Target, the cell division protein ZapA from Nitrososphaerota (possibly a single domain of it): MVTQSITVNGRNYTIILSEQTTMLVTRLRRLYNASYGDVESFDEISGAISSTINELRKHSINPEPREDDLDGVIQALLKLFEKKDANKS

Starting binder, a nanobody (VHH): QVQLQESGGGLVQAGGSLRLSCVASGREMGFVFNVWFRQAPGKERKFVAAIVSQQFDQAESVKGRFTISRDNAKNTVHLQMNSLKPEDTAVYYCHSTDFWSFRYYWGKGTQVTVSS

Folding the sequences together gives this model.
Amino acid sequence: MVTQSITVNGRNYTIILSEQTTMLVTRLRRLYNASYGDVESFDEISGAISSTINELRKHSINPEPREDDLDGVIQALLKLFEKKDANKS
Amino acid sequence: QVQLQESGGGLVQAGGSLRLSCVASGREMGFVFNVWFRQAPGKERKFVAAIVSQQFDQAESVKGRFTISRDNAKNTVHLQMNSLKPEDTAVYYCHSTDFWSFRYYWGKGTQVTVSS
Repeated sequence: MVTQSITVNGRNYTIILSEQTTMLVTRLRRLYNASYGDVESFDEISGAISSTINELRKHSINPEPREDDLDGVIQALLKLFEKKDANKS
Repeated sequence: QVQLQESGGGLVQAGGSLRLSCVASGREMGFVFNVWFRQAPGKERKFVAAIVSQQFDQAESVKGRFTISRDNAKNTVHLQMNSLKPEDTAVYYCHSTDFWSFRYYWGKGTQVTVSS
């Protein structure tokens, strides 16, 4: 099991670097970049973002993040996979 | 229970600026997705700008003129509107999704009127 440690607000979290985590982070990045046209599209996209974050909380981050750390942990996750994408060329 | 309150609307001449604020009260929300929509009379609500984790996007019609930002310490999101045009006249609505509670909220709206 491949893992990566991160620190958010002085607390340590272990990120599980599985294929599933990679897929969830990729999906989250795409949803963050989605264009919003109307209320129905926004509600659907917002719901998908929430579901994706919930899956990451449950399956990819140990221990489960505290409420006040969740944003920082998700940002760290996105940054970890940003460097992977930058090397693809 | 979270309540959203918009402020900062009003009457302004074309070319002017306004800064809208949306304050969430009730509980502090640490990870939120904030969106501004606007609705002209008789028209559907349309997207203006969104922000999450310091990443933002905006509608093409307001690109370069409007800036969305969030102050996490005050649980407040702002919409800075510059170079206003009469076609920007609308009720502006704040929407907030709290990713911790999986709930979302709408504000009541604030009127922006841009005169020529």

Residues are numbered sequentially along each chain, not by an antibody scheme. All structures and binding outcomes here were computed, and none was measured.

The site on ZapA was mostly helical. At one end, target Tyr36, Val39 and Phe42 met a group of nanobody side chains that included Phe33 of CDR1 and the framework residues Phe37 and Phe47. Further along, target Ile49, Ile53, Leu70 and Ile74 formed a nonpolar patch, covered largely by the nanobody's Phe31 in CDR1 and Phe99 and Trp100 in CDR3. The acidic target residues Glu67 and Asp71 bordered this patch.

The first design changed Arg27 to Lys in CDR1 and Ser53 to Leu in CDR2, and it came out far behind the starting nanobody in the prediction. Arg27 had formed a salt bridge with target Glu67, and Ser53 a hydrogen bond to target Asp71 that a leucine side chain cannot make. No reliable complex emerged, so the two effects could not be separated.

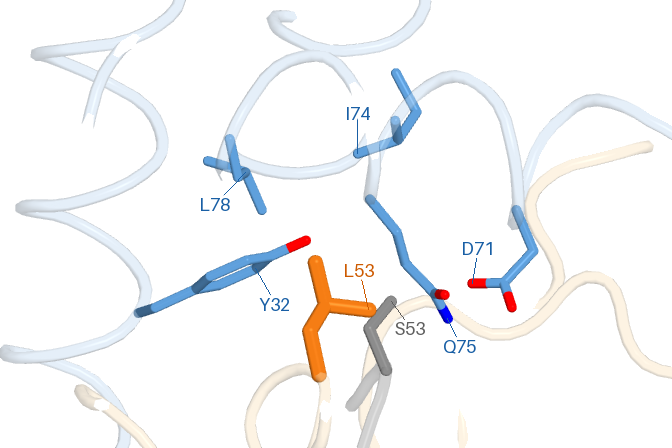
Ser53 to Leu, with the old side chain in gray, the new one in orange, and target residues including Asp71 and Gln75 in blue. The close-ups each come from a single predicted structure, whose polar contacts are dashed; some don't hold up in repeat predictions, and the text doesn't count them.

Changing Phe99 to Gln in CDR3 also left the prediction far behind. The ring had rested against target Ile49, Ser50 and Ile53, and without it the nanobody could not be placed with confidence. A polar amide was probably a poor cover for the isoleucines.

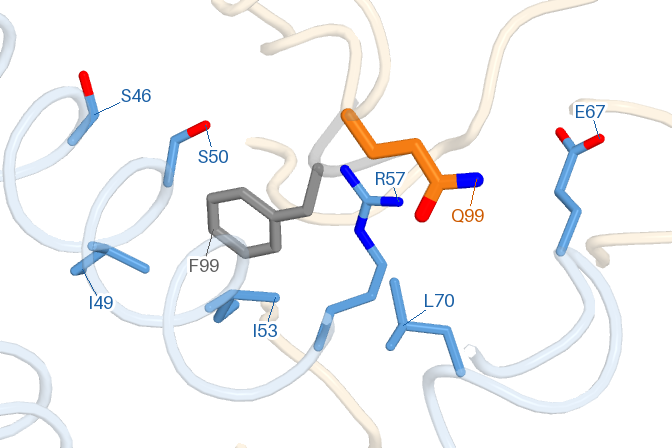
Phe99 to Gln, beside target Ile49, Ser50 and Ile53.

Gly30 to Asn in CDR1, combined with Phe99 to Ile, fell far behind as well, and the starting nanobody remained the current lead. Gly30 had only grazed target Asp71. Losing either glycine's backbone freedom or the broad ring could have mattered, but the binding geometry was too uncertain to tell.

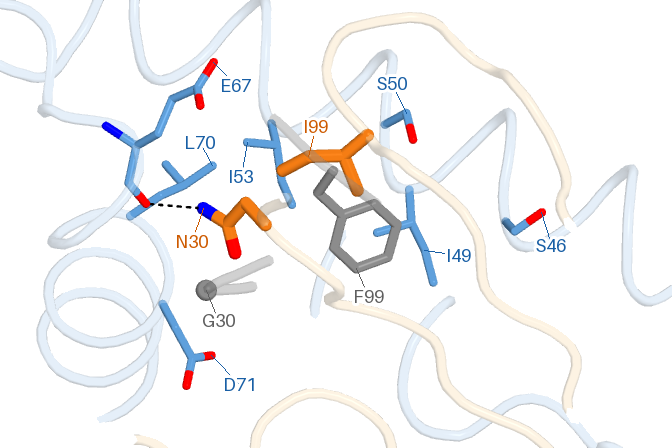
Gly30 to Asn and Phe99 to Ile, with target Ile49, Ile53 and Asp71.

With Asp57 to Asn in CDR2, the design came out ahead in the prediction and became the current lead. The aspartate had scarcely reached target Ala34, whereas the asparagine hydrogen-bonded to its backbone. An amide can donate a hydrogen bond to a backbone carbonyl and a carboxylate cannot, which plausibly explained the gain. Nanobody Phe47 also gained a backbone hydrogen bond with target Gly37, while nanobody Phe33 lost touch with target Tyr36.

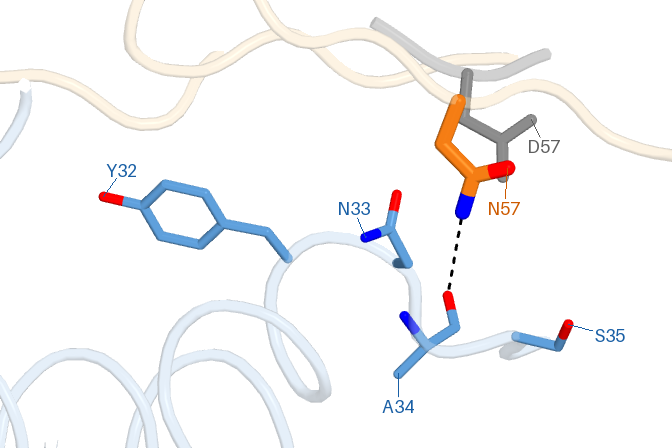
Asp57 to Asn, alongside target Tyr32, Asn33 and Ala34.

Two CDR3 changes, Trp100 to Thr and Phe102 to Asn, together moved the prediction ahead, and both were kept. Trp100 had spread over target Arg57, Arg66, Glu67 and Leu70, of which threonine touched only Glu67. Phe102 had lain against target Ser50 and Asn54, and asparagine instead hydrogen-bonded to Ser50. Small polar residues may have suited this largely polar rim, although neither change was tested alone. The gain came despite loss of the salt bridge from nanobody Arg27.

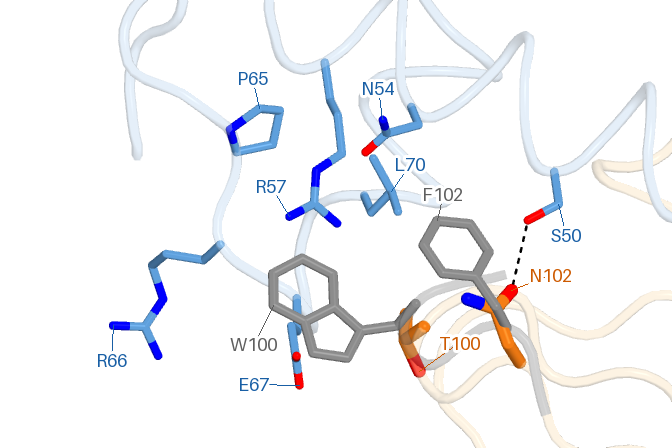
Trp100 to Thr and Phe102 to Asn, near target Ser50, Asn54, Arg57 and Glu67.

A design carrying Phe31 to Glu and Asn57 to Thr finished far behind the current lead. Phe31 had contacted target Ile53, Leu70, Asp71 and Ile74. Glutamate found a hydrogen bond to target Tyr32 but brought its negative charge close to Asp71. Threonine touched target Asn33 and Tyr36 without reproducing asparagine's hydrogen bonds, which in the current lead reached the backbone of target Tyr32, Asn33 and Ala34.

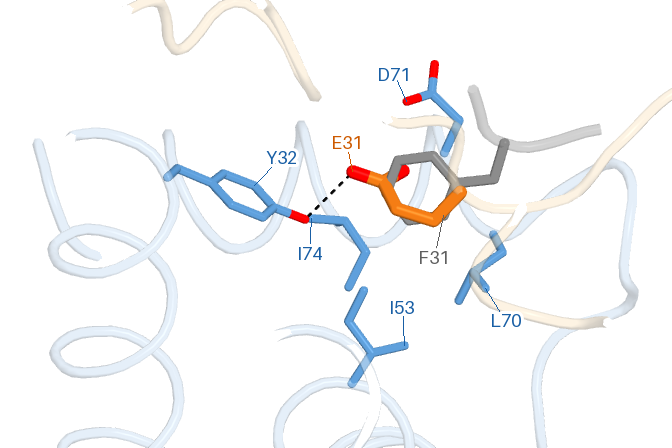
Phe31 to Glu, among target Tyr32, Ile53, Leu70 and Asp71.

Val52 to Phe, in CDR2, came out far behind in the prediction. Valine had touched target Tyr32, and the ring extended to target Ile49 and Ile53 as well, while nanobody Ala50 lost contact with target Tyr36. The added contacts did not explain the result, though the ring may have crowded an already occupied space.

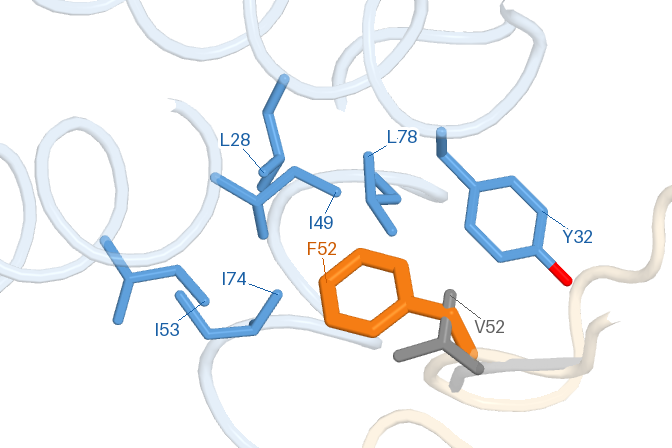
Val52 to Phe, with target Tyr32, Ile49 and Ile53.

Pairing Phe31 to Ala with Asn57 to Val likewise put the design far behind. Alanine still touched target Leu70 and Asp71 but no longer reached Ile53 or Ile74. Valine lay against target Tyr36 and had no polar group to bond with the target backbone. Either loss could have been costly.

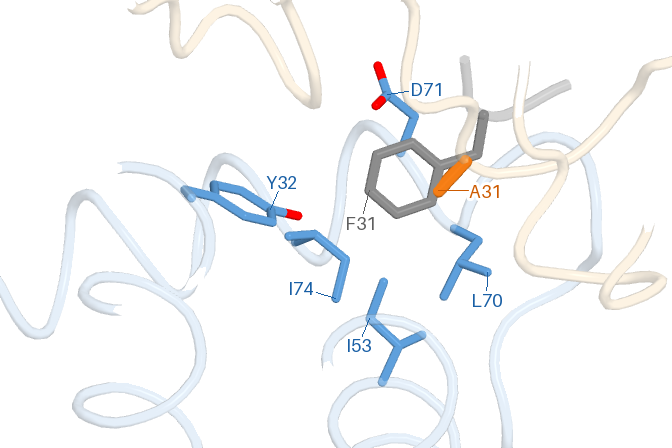
Phe31 to Ala, facing target Ile53, Leu70, Asp71 and Ile74.

The prediction placed Asn57 to His with Asn102 to Gln far behind the current lead. Histidine retained hydrogen bonds to the backbone of target Tyr32 and Ala34, but glutamine lost the bond to target Ser50 and found no stable partner. Framework contacts with target Gly37 and Val39 also disappeared, suggesting that the larger side chains altered how the nanobody sat.

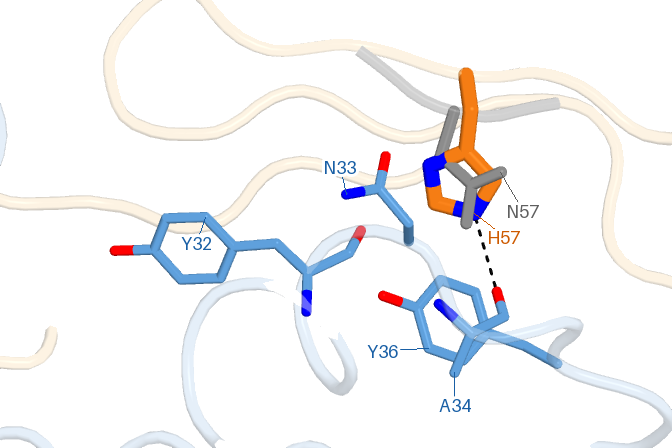
Asn57 to His, next to target Tyr32, Asn33, Ala34 and Tyr36.

On its own, Phe31 to Glu came out far behind. Glutamate kept the ring's target neighbours and hydrogen-bonded to target Tyr32, but again sat close to target Asp71, and nanobody Phe47 lost its hold on target Gly37. In this background, the new bond apparently did not repay the cost of placing a charge among nonpolar residues and beside another acid.

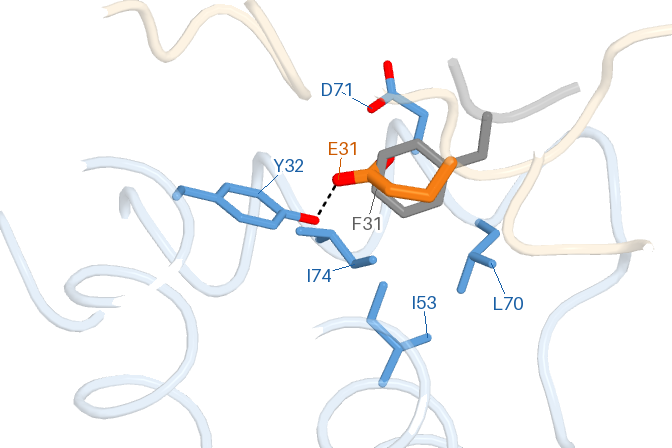
Phe31 to Glu, with target Tyr32, Asp71 and Ile74.

Phe33 to Met, in CDR1, pulled ahead in the prediction and was carried forward. Methionine preserved the ring's contacts with target Tyr36, Phe42 and Ile49 and gave up the one with Ser46. No new contact accounted for the gain, but a flexible nonpolar chain may have fitted more easily against the target's aromatic rings.

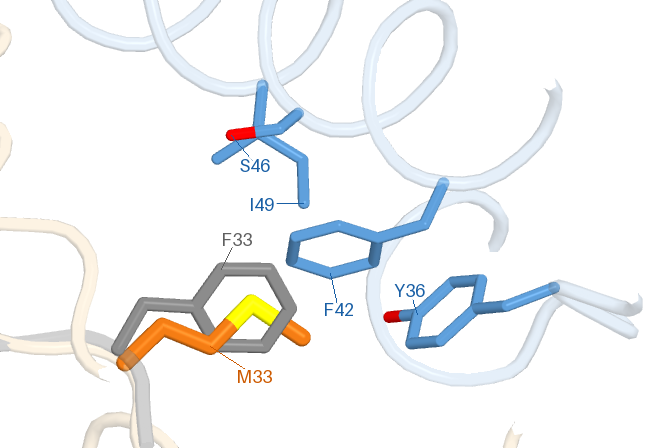
Phe33 to Met, amid target Tyr36, Phe42, Ser46 and Ile49.

Phe31 to Glu was then combined with His95 to Tyr in CDR3, and this design came out ahead, becoming the current lead. Tyrosine lay against target Phe42, as histidine had. Glutamate again bonded to target Tyr32 and sat near Asp71. Elsewhere, nanobody Met29 gained contact with target Glu67 and Asp68, and nanobody Gln55 with target Leu78, while Met33 drew away from target Ile49. Because Glu31 alone had fallen far behind earlier, its effect may have been offset or altered by Tyr95 or the Met33 background, but no design isolated either possibility.

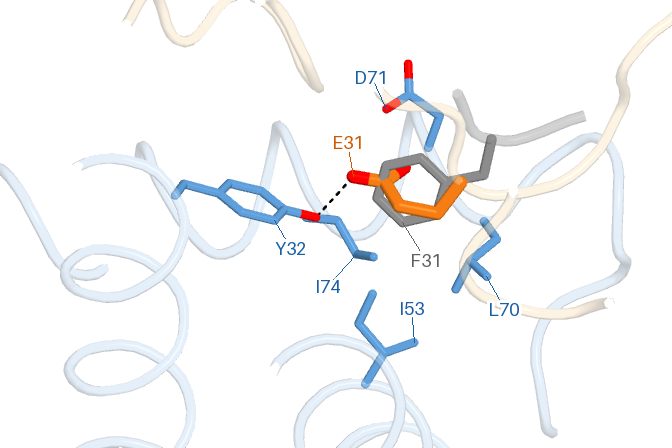
Phe31 to Glu, surrounded by target Tyr32, Ile53, Leu70, Asp71 and Ile74.

As a single change, Phe99 to Ile came out behind in the prediction. The ring had covered target Ser46, Ile49, Ser50 and Ile53, whereas isoleucine kept only the Ile49 contact and a hydrogen bond from its backbone to Ser50. Nanobody Asn102 also lost its bond to that serine. Nonpolar character alone seemed insufficient without the ring's reach.

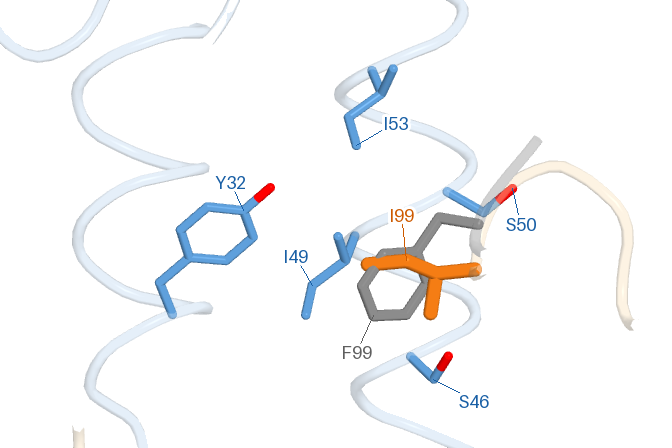
Phe99 to Ile, against target Ser46, Ile49, Ser50 and Ile53.

Ser53 to Tyr together with Phe99 to Leu dropped far behind, and no dependable bound arrangement was found. The changes replaced both the small hydrogen-bonding partner of target Asp71 and the ring over target Ile49 and Ile53, so either might have been responsible.

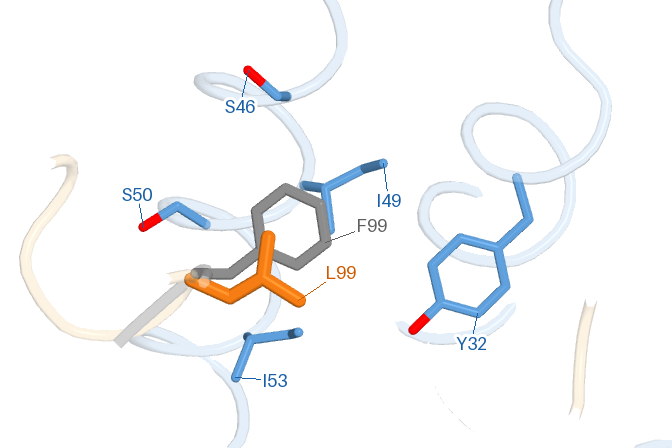
Phe99 to Leu, near target Ile49, Ser50 and Ile53.

Changing Asn57 to Phe sent the prediction far behind and left the nanobody's position uncertain. Asparagine had bonded to the backbone of target Tyr32 and Ala34. A phenyl ring cannot make those bonds and may also have been too bulky.

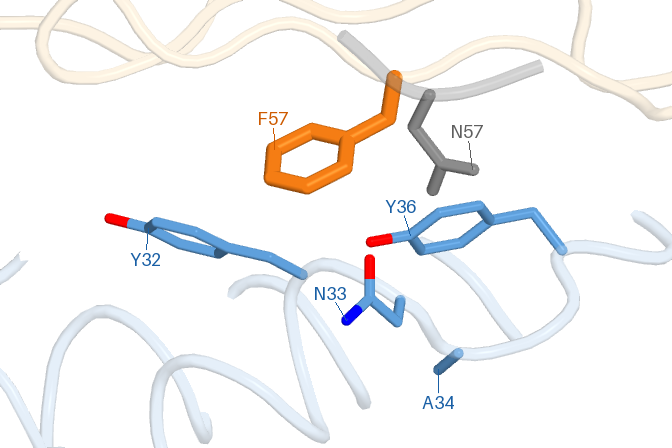
Asn57 to Phe, beside target Tyr32, Asn33 and Ala34.

Glu31 to Ser with Asn57 to Asp came out far behind the current lead, again without a trustworthy model of the complex. Serine was probably too short to replace glutamate's contacts with target Tyr32, Ile53 and Ile74, and aspartate reversed an earlier favorable change. Their separate contributions were unresolved.

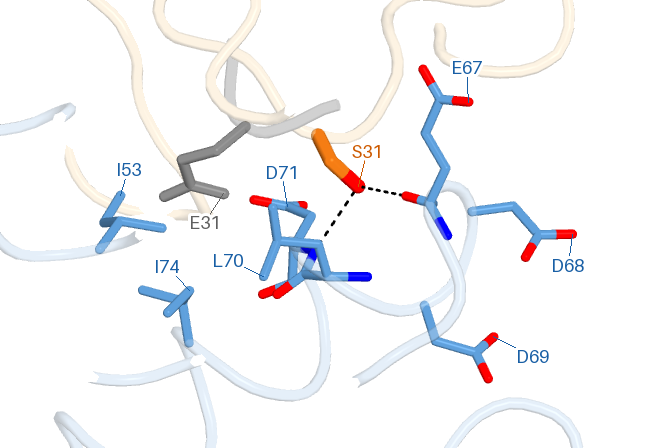
Glu31 to Ser, with target Ile53, Leu70, Asp71 and Ile74.

The best design overall therefore carried Phe31 to Glu, Phe33 to Met, Asp57 to Asn, His95 to Tyr, Trp100 to Thr and Phe102 to Asn. It came out far ahead of the starting nanobody in the prediction, with a confidently modelled interface.

Its sequence was: QVQLQESGGGLVQAGGSLRLSCVASGREMGEVMNVWFRQAPGKERKFVAAIVSQQFNQAESVKGRFTISRDNAKNTVHLQMNSLKPEDTAVYYCYSTDFTSNRYYWGKGTQVTVSS

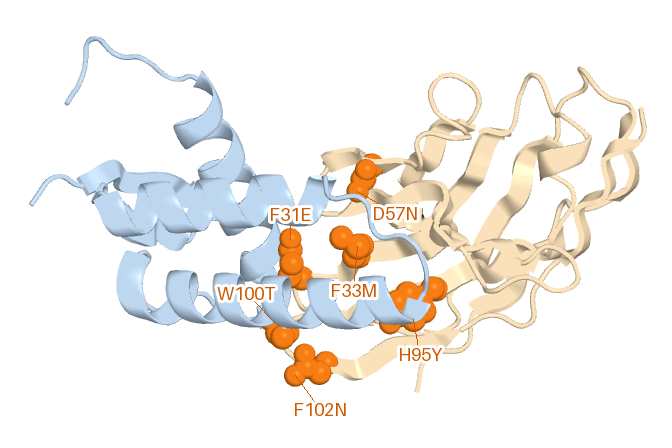
The whole final complex, with ZapA in pale blue, the nanobody in pale orange, and side chains that differ from the start as orange spheres.

Against this target, the predictions most clearly favored two binder residues: a phenylalanine at 99 spanning target Ile49 and Ile53, and an asparagine at 57 offering a compact hydrogen-bond donor to the target backbone around Ala34. They also preferred flexible methionine to phenylalanine at binder position 33, beside target Tyr36 and Phe42, while the framework covered target Gly37 and Val39. The binder's small polar Thr100 and Asn102 were favored as a pair, as were Glu31 and Tyr95, although an acid at 31 near target Asp71 fared poorly in every design that introduced it without Met33 and Tyr95. The predictions argued against a bulky ring at binder position 52, a smaller or polar residue at 99, and an acid or phenyl ring at 57. On the weaker evidence of paired changes, they also discouraged enlarging the binder's Ser53 or shrinking its residue 31.